The target is a DUF1993 domain-containing protein from Erythrobacteraceae.

Target sequence: MNAKDLLVPTQRQMLGTLKGLLAKAAADPRGDALLSARLAEDMHPLSVQVRFLCNMVGEAMARIAGIEFTSSEDDPATIAAAQARVDETLMQLAEWENFKFVADDAAIELAIPNGMTFDMTAAEYVRDWSVPQFYFHTMAAYSILRKEGIEVGKADFVPYMMRYIRAPAS

The binder is a 79-residue minibinder that starts as: MLDEENYERILERDAGDYSLIVYRARKAKNLYPLELISKKTDEPYVVYSLYFTDEDEVIDTLKRLVAVIEAGLFSPGSL

Predicted complex (target, then binder):
Amino acid sequence: MNAKDLLVPTQRQMLGTLKGLLAKAAADPRGDALLSARLAEDMHPLSVQVRFLCNMVGEAMARIAGIEFTSSEDDPATIAAAQARVDETLMQLAEWENFKFVADDAAIELAIPNGMTFDMTAAEYVRDWSVPQFYFHTMAAYSILRKEGIEVGKADFVPYMMRYIRAPAS
Amino acid sequence: MLDEENYERILERDAGDYSLIVYRARKAKNLYPLELISKKTDEPYVVYSLYFTDEDEVIDTLKRLVAVIEAGLFSPGSL
């Protein structure tokens, strides 16, 4: 499985997961206040998890498909704005996946704001950095909502498994 | 539910306590959302969102889900 075939379906599937999580948050009487909920005082709230996930799509595509992308610094202020941002990100992903991707062995320089730099191949970048962080922040969003009493479980985290459901015998 | 400005509804089915809607994105190639909407309460809400790149695949998935729900075999809460 090449880097594109791991990255793009993962992004699409987990953004769909995030859409479902946000829909359940939107149905809760607390509404937009849920965007400020967090797992711990030193961990990012739900609004920031959404920003990170949407930014990570473009950040990965800039590195391995050469698209031009500037990460947003704005957090969604309402659940409707969060949903719209995820929707825009899904539409951007559908466009960007048609671009030419670098070879799996292409050199990637990952510079961290703290001053460290990692030298990787495109395949290593996707497998070891981008995809694991995508799951980390999706799980954070899931866990924040679960902690707040929103009824979410395994099926809400992997709704795309329904793609493989077997029809009953006729 | 996805907005009409950005998404066209191309297939809708009711099954058990769910409505299932397949959409086509108006502004993107090969993006077909499928939403499962719970009707167990007075205010229906989207429970699951799935994103496909192939129209035939998303329609086939909707049909299989309908058949499983109608057979009483759909139990996502016990995954």

The site is mostly helical and draws on three stretches of the target. Arg12 to Ala27 mixes long basic side chains with small residues that leave the helix backbone exposed. Asp87 to Ala94 sets an acid beside the hydrophobic Leu90 and Met91. Lys154 to Pro168 offers nonpolar surface around the charged Arg163 and ends in a loop.

All structures and effects on binding here are computed, not measured. Each candidate is made by editing the reference, the best binder so far, which at first is the starting design.

## Candidate 1

Tyr51→Leu, Glu57→Arg and Val68→Ile are predicted to impair binding severely. In the reference, strand residue Tyr51 lies against target Arg12, Gly16, Lys19 and Leu90. On the binder helix, Glu57 forms a salt bridge with target Arg163, and Val68 meets target Ile165. The charge reversal plausibly turns attraction into repulsion, but the candidate has no reliable pose to confirm this.

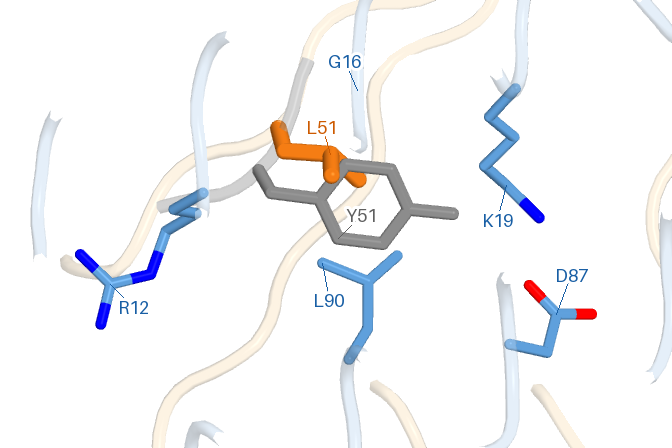
Tyr51→Leu beside target Arg12, Gly16, Lys19 and Leu90, with the old side chain gray, the new one orange and target residues blue. In every panel, a dashed line is a polar contact in that particular model; some don't hold up in repeat predictions, and the text doesn't count them.

## Candidate 2

With Lys29→Leu, Leu31→Val and Phe74→Ile, computed binding goes down sharply. Of these loop residues, Lys29 only grazes the target, while Leu31 covers target Leu90, Met91 and Ala94, and Phe74 covers target Met162 and Ile165. Smaller side chains may fall short of both patches, though the new placement is uncertain.

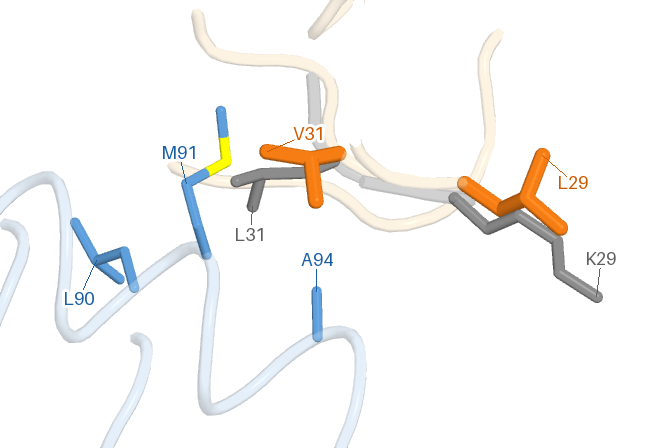
Leu31→Val and Lys29→Leu near target Leu90, Met91 and Ala94.

## Candidate 3

Ala28→Gly, Val47→Ala and Leu79→Tyr give what is expected to be a much weaker binder. All sit in loops: Ala28 touches target Met91, Val47 makes little contact, and Leu79 rests on target Lys154 and Ala155. No dependable pose emerges, so the contacts do not reveal the cause.

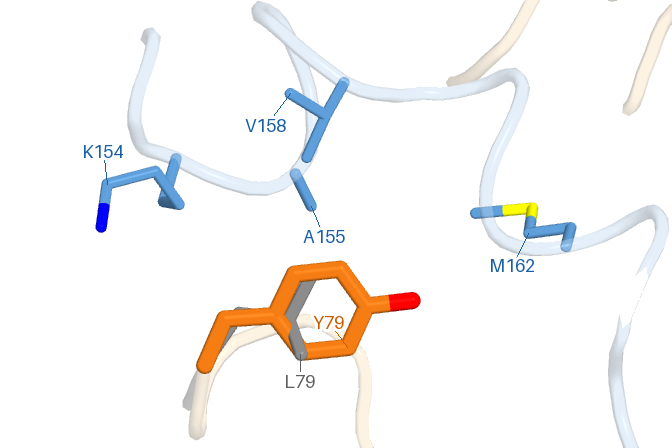
Leu79→Tyr near target Lys154, Ala155, Val158 and Met162.

## Candidate 4

After Asn6→Glu, Tyr51→Phe and Leu73→Phe, predicted affinity falls steeply. Loop residues Asn6 and Leu73 are at the fringe of the interface, near target Asp87 and Pro168 respectively. A new acid near that aspartate could be unfavorable, and binder position 51 also loses its hydroxyl, but the complex is too uncertain to separate these effects.

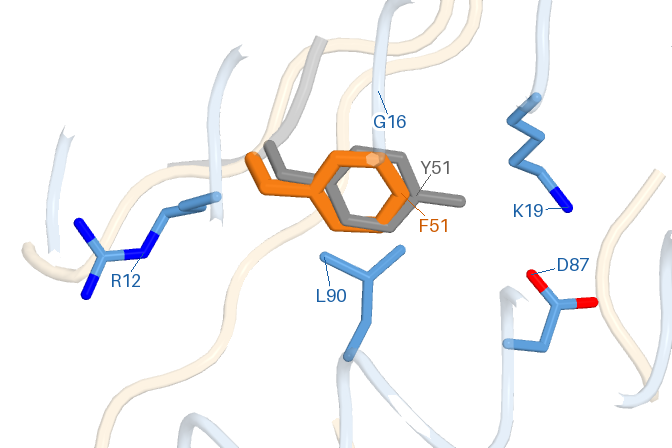
Tyr51→Phe among target Arg12, Gly16, Lys19 and Leu90.

## Candidate 5

Lys29→Tyr, Tyr51→Gln and Ala71→Trp send computed binding far down. The edits replace the ring facing target Arg12 and Leu90 with an amide, and add bulk where the binder's helical Ala71 meets target Pro168. Crowding is one possibility, although the new contacts cannot be established.

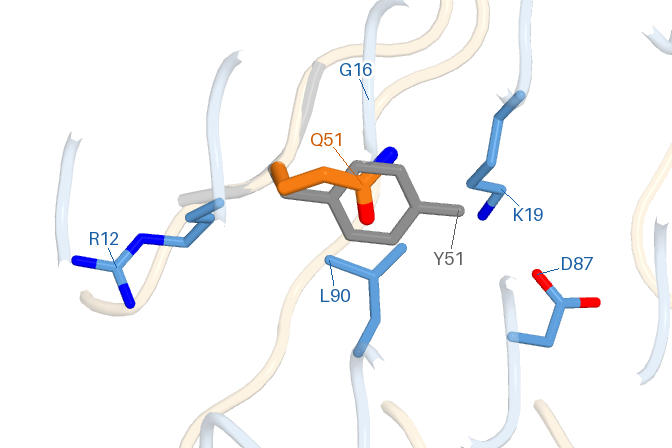
Tyr51→Gln with target Arg12, Gly16, Lys19 and Leu90.

## Candidate 6

Leu31→Phe, Thr53→Ser, Arg64→Lys and Val68→Thr are predicted to impair binding greatly. In the reference, helix residue Arg64 hydrogen-bonds to the backbone of target Arg163 and Ile165, an arrangement that lysine's single amino group may not reproduce. The other edits alter side chains lying on target Leu90, Arg12 and Ile165. Without a trustworthy pose, none can be singled out.

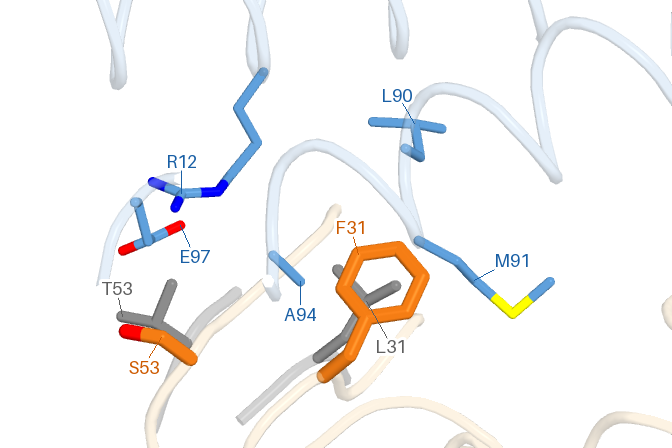
Leu31→Phe and Thr53→Ser with target Arg12, Leu90, Met91 and Ala94.

## Candidate 7

Leu65→Phe, Pro76→Trp and Leu79→Trp leave predicted affinity about level, and are not kept. Where the loop proline made little contact, Trp76 hydrogen-bonds to the backbone of target Ala155 and spreads over target Val158, Met161 and Met162. However, binder positions 65 and 74 lose target Ile165, positions 48 and 50 lose target Met162, and position 79 loses target Ala155. Gains and losses appear to cancel.

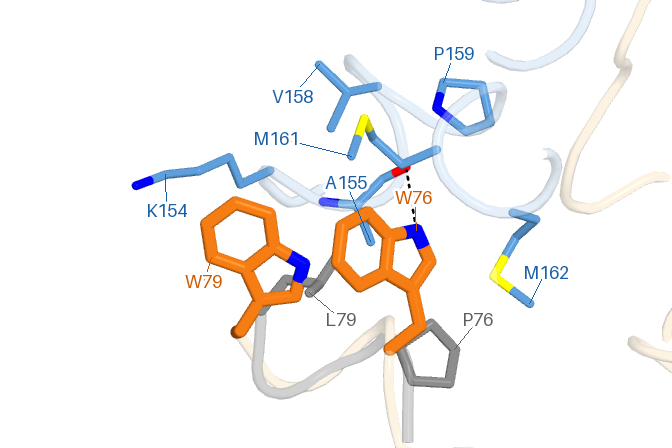
Pro76→Trp and Leu79→Trp beside target Lys154, Ala155, Val158, Met161 and Met162.

## Candidate 8

Carrying Leu31→Glu, Leu50→Phe and Arg64→Lys, this candidate is expected to be a far weaker binder. It cannot be placed with confidence. Judging from the reference, Glu31 would bring charge to target Leu90 and Met91, Phe50 would add bulk at target Pro159 and Tyr160, and Lys64 might lose hydrogen bonds to the target backbone.

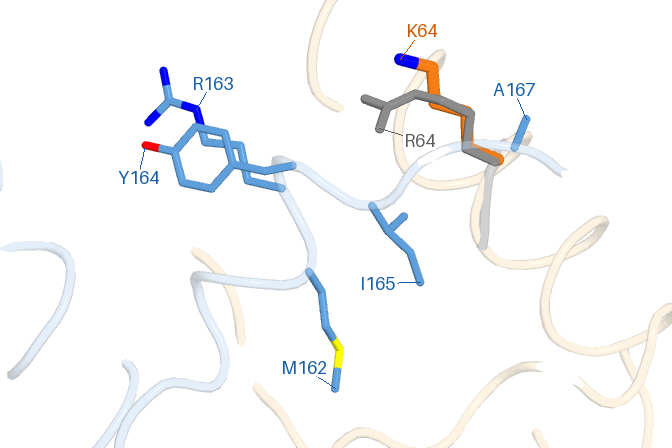
Arg64→Lys, laid onto the earlier design's pose, near target Arg163, Ile165 and Ala167.

## Candidate 9

Asn6→Tyr alone leaves computed binding essentially unchanged. The asparagine only brushes target Asp87 and Met91, whereas the tyrosine lies across target Ala84, Asp87, Glu88 and Met91 and hydrogen-bonds to that glutamate. Losses elsewhere, including binder Phe74 on target Met162, may offset the gain. The starting design remains the reference.

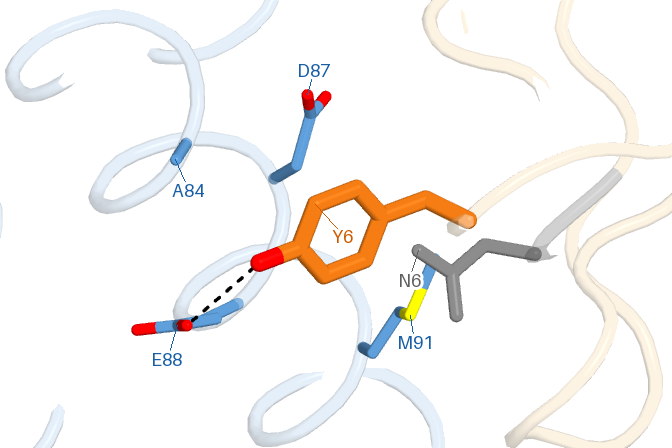
Asn6→Tyr beside target Ala84, Asp87, Glu88 and Met91.

## Candidate 10

With Tyr48→Lys, Thr61→Trp and Phe74→Met, predicted affinity falls a long way. In the reference, loop residue Tyr48 contacts target Ala155, Asp156, Pro159 and Met162, and binder Thr61 and Phe74 border the same methionine. Added charge and bulk may disturb this largely nonpolar patch, but the binding geometry is unresolved.

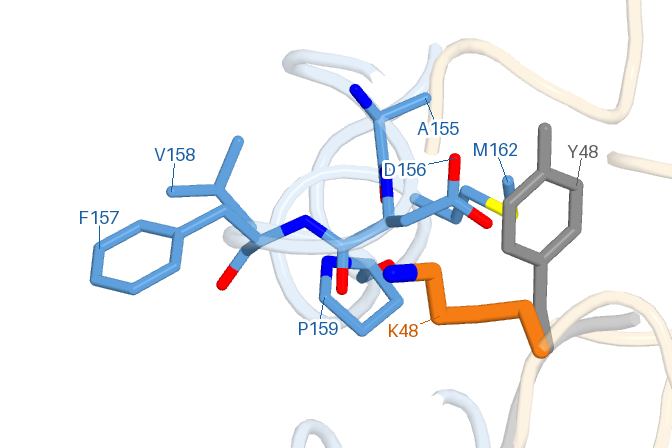
Tyr48→Lys, laid onto the earlier design's pose, near target Ala155, Asp156, Pro159 and Met162.

## Candidate 11

Tyr7→Trp, Arg9→Lys, Tyr48→Gly and Ser49→Ile are predicted to improve binding, and all four enter the reference. On the binder's first strand, Trp7 keeps the hydrogen bond to target Asp87 and extends to target Met91, while position 9 still has no steady contact. In the loop, Gly48 gives up the tyrosine's packing, but Ile49 settles on target Lys19 and Gly20, which serine only skimmed. A branched nonpolar group likely suits the open surface over a helical glycine, though no edit is tested alone.

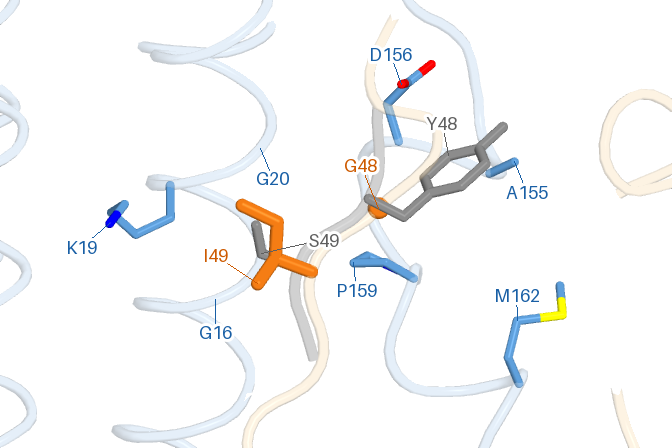
Ser49→Ile and Tyr48→Gly with target Lys19, Gly20, Ala155 and Pro159.

## Candidate 12

Asn6→Tyr is tried on the new reference, and computed binding goes up. The asparagine touches only target Met91. The tyrosine adds target Ala84, Asp87 and Glu88, again with a hydrogen bond to the glutamate. The gain belongs to this single edit, which is kept. Its contacts match those in candidate 9, so the benefit seems to depend on context, perhaps the neighboring binder Trp7.

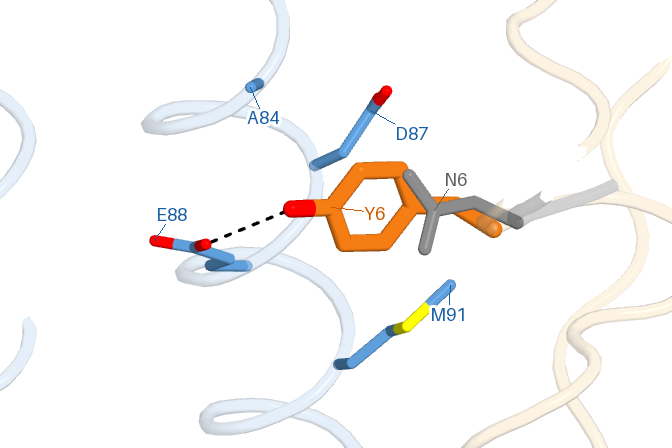
Asn6→Tyr with target Ala84, Asp87, Glu88 and Met91.

## Candidate 13

Tyr6→Glu, Lys29→Tyr and Ala67→Val are expected to make a weaker binder, and are dropped. Glu6 loses the ring's packing and hydrogen bond and brings negative charge near target Asp87, a likely source of the decline. Tyr29 finds no steady partner. Helix residue Val67 adds target Ala167 to its contact with target Pro168, apparently without compensating.

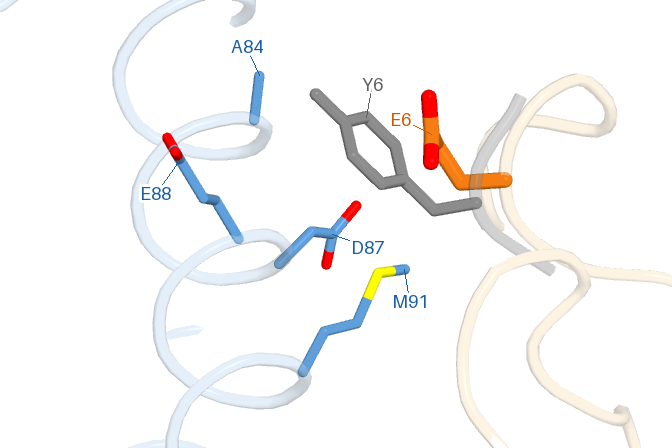
Tyr6→Glu near target Ala84, Asp87, Glu88 and Met91.

## Candidate 14

With Leu50→Ala, Tyr51→Ile and Leu73→Glu, predicted affinity rises, and the candidate becomes the reference. Ile51 retains target Arg12, Gly16 and Leu90, so an aromatic ring is not required there. Ala50 keeps target Tyr160 out of leucine's wider footprint, and Glu73 stays peripheral. Elsewhere, binder Leu2, Trp7 and Leu36 gain target Lys19, Leu90 and Met162 respectively, while binder Phe74 and Leu79 lose that methionine. Smaller strand residues may let the binder seat differently, but the contacts do not clearly explain the gain.

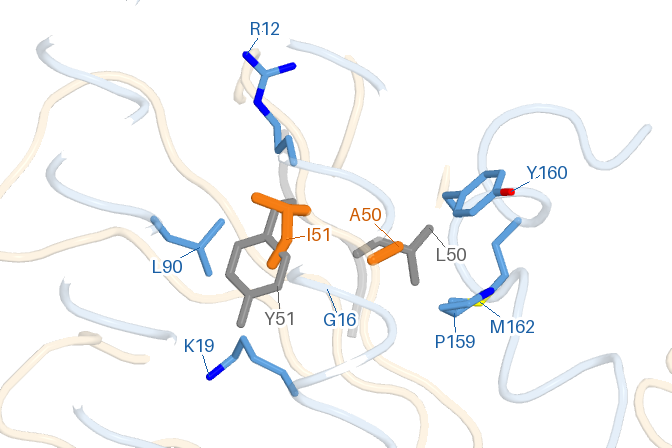
Tyr51→Ile and Leu50→Ala with target Arg12, Gly16, Leu90, Pro159 and Tyr160.

## Candidate 15

Asp42→Gly, Val46→Glu and Ala67→Glu yield what is expected to be a stronger binder, and are carried forward. Position 42 has no steady contact before or after, and position 67 stays on target Pro168. Glu46 gives up valine's contact with target Ala23, while binder Pro44 takes it over and binder Glu43 reaches target Ala27. Binder Trp7 also gains target Lys19. The benefit may come from a rearranged loop more than from the new side chains' own contacts.

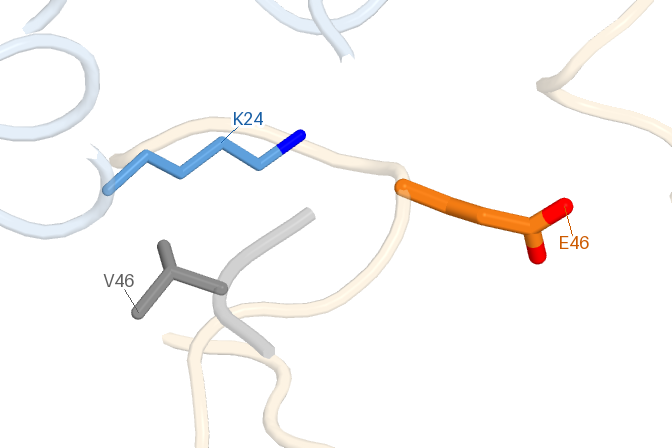
Val46→Glu near target Lys24, with the earlier binder laid onto this candidate's pose.

## Candidate 16

Ser75→Asn makes no appreciable difference to predicted affinity. Neither polar side chain holds a contact with the target from this loop position, and the reference stands.

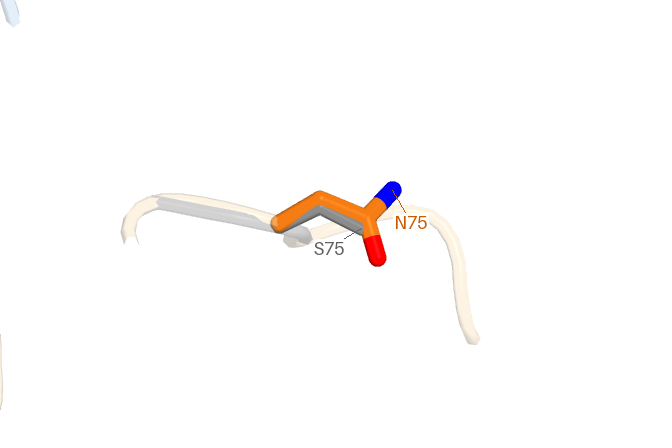
Ser75→Asn, with no target residue close enough to draw.

## Candidate 17

After Thr61→Ser, Arg64→Ile and Glu67→Gln, all on the binder helix, computed binding goes down sharply. Ile64 touches target Ile165 and Ala167, but its side chain cannot make arginine's hydrogen bonds to the target backbone. Ser61 loses target Met162, Gln67 stays on target Pro168, and binder Ala50 leaves target Pro159 and Tyr160. The missing hydrogen bonds are a plausible cause, though lost packing may contribute. The edits are discarded.

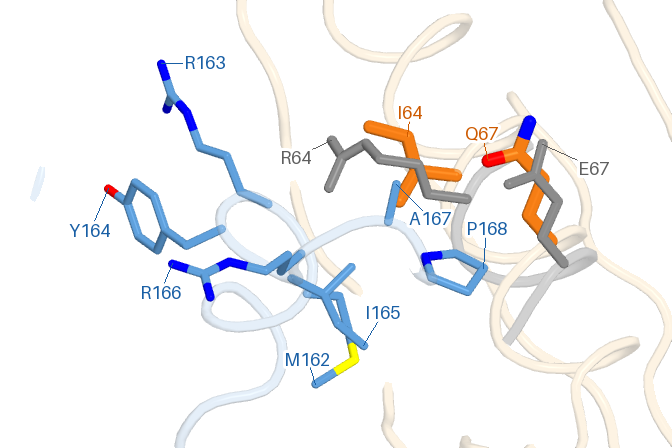
Arg64→Ile and Glu67→Gln beside target Arg163, Ile165, Ala167 and Pro168.

## The resulting design

Candidate 15 is the overall best and is predicted to bind far more strongly than the start. It combines the edits of candidates 11, 12, 14 and 15.

Final sequence: MLDEEYWEKILERDAGDYSLIVYRARKAKNLYPLELISKKTGEPYEVGIAIFTDEDEVIDTLKRLVEVIEAGEFSPGSL

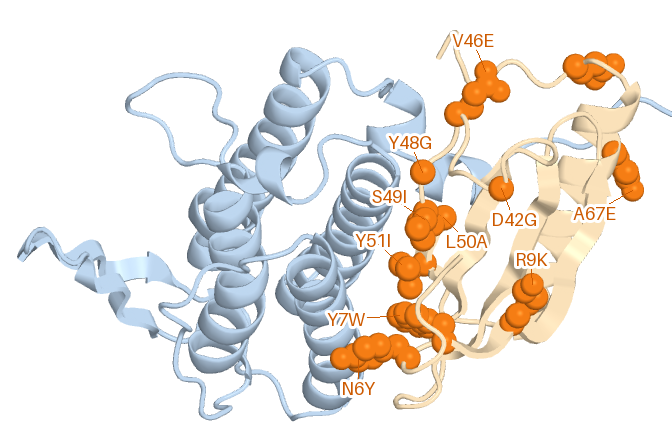
The whole final complex, with the target pale blue, the binder pale orange and side chains that differ from the start as orange spheres.

## What this target wants

The predictions favor aromatic hydrogen-bond donors at binder positions 6 and 7, where tyrosine and tryptophan cover target Met91 and bond to target Glu88 and Asp87. Nearby, they favor keeping binder Leu31 on the hydrophobic patch around target Leu90. Across binder positions 48 to 51, the preferred combination alternates small and branched residues. Gly48 makes a backbone hydrogen bond with target Ala155, Ala50 lies on target Pro159 and Tyr160, and Ile49 and Ile51 cover target Gly20 and Gly16.

On the binder helix, the favored design keeps Glu57 paired with target Arg163 and Arg64 bonded to the target backbone. Nonpolar binder residues Leu65, Val68 and, in the following loop, Phe74 cover the patch at target Met162 and Ile165.

The predictions argue against an acid at binder position 6, a positive charge at 57, and replacing binder Leu31 or Arg64, though each warning rests on edits made in groups. Added bulk brings no clear predicted benefit when existing contacts are lost along with it.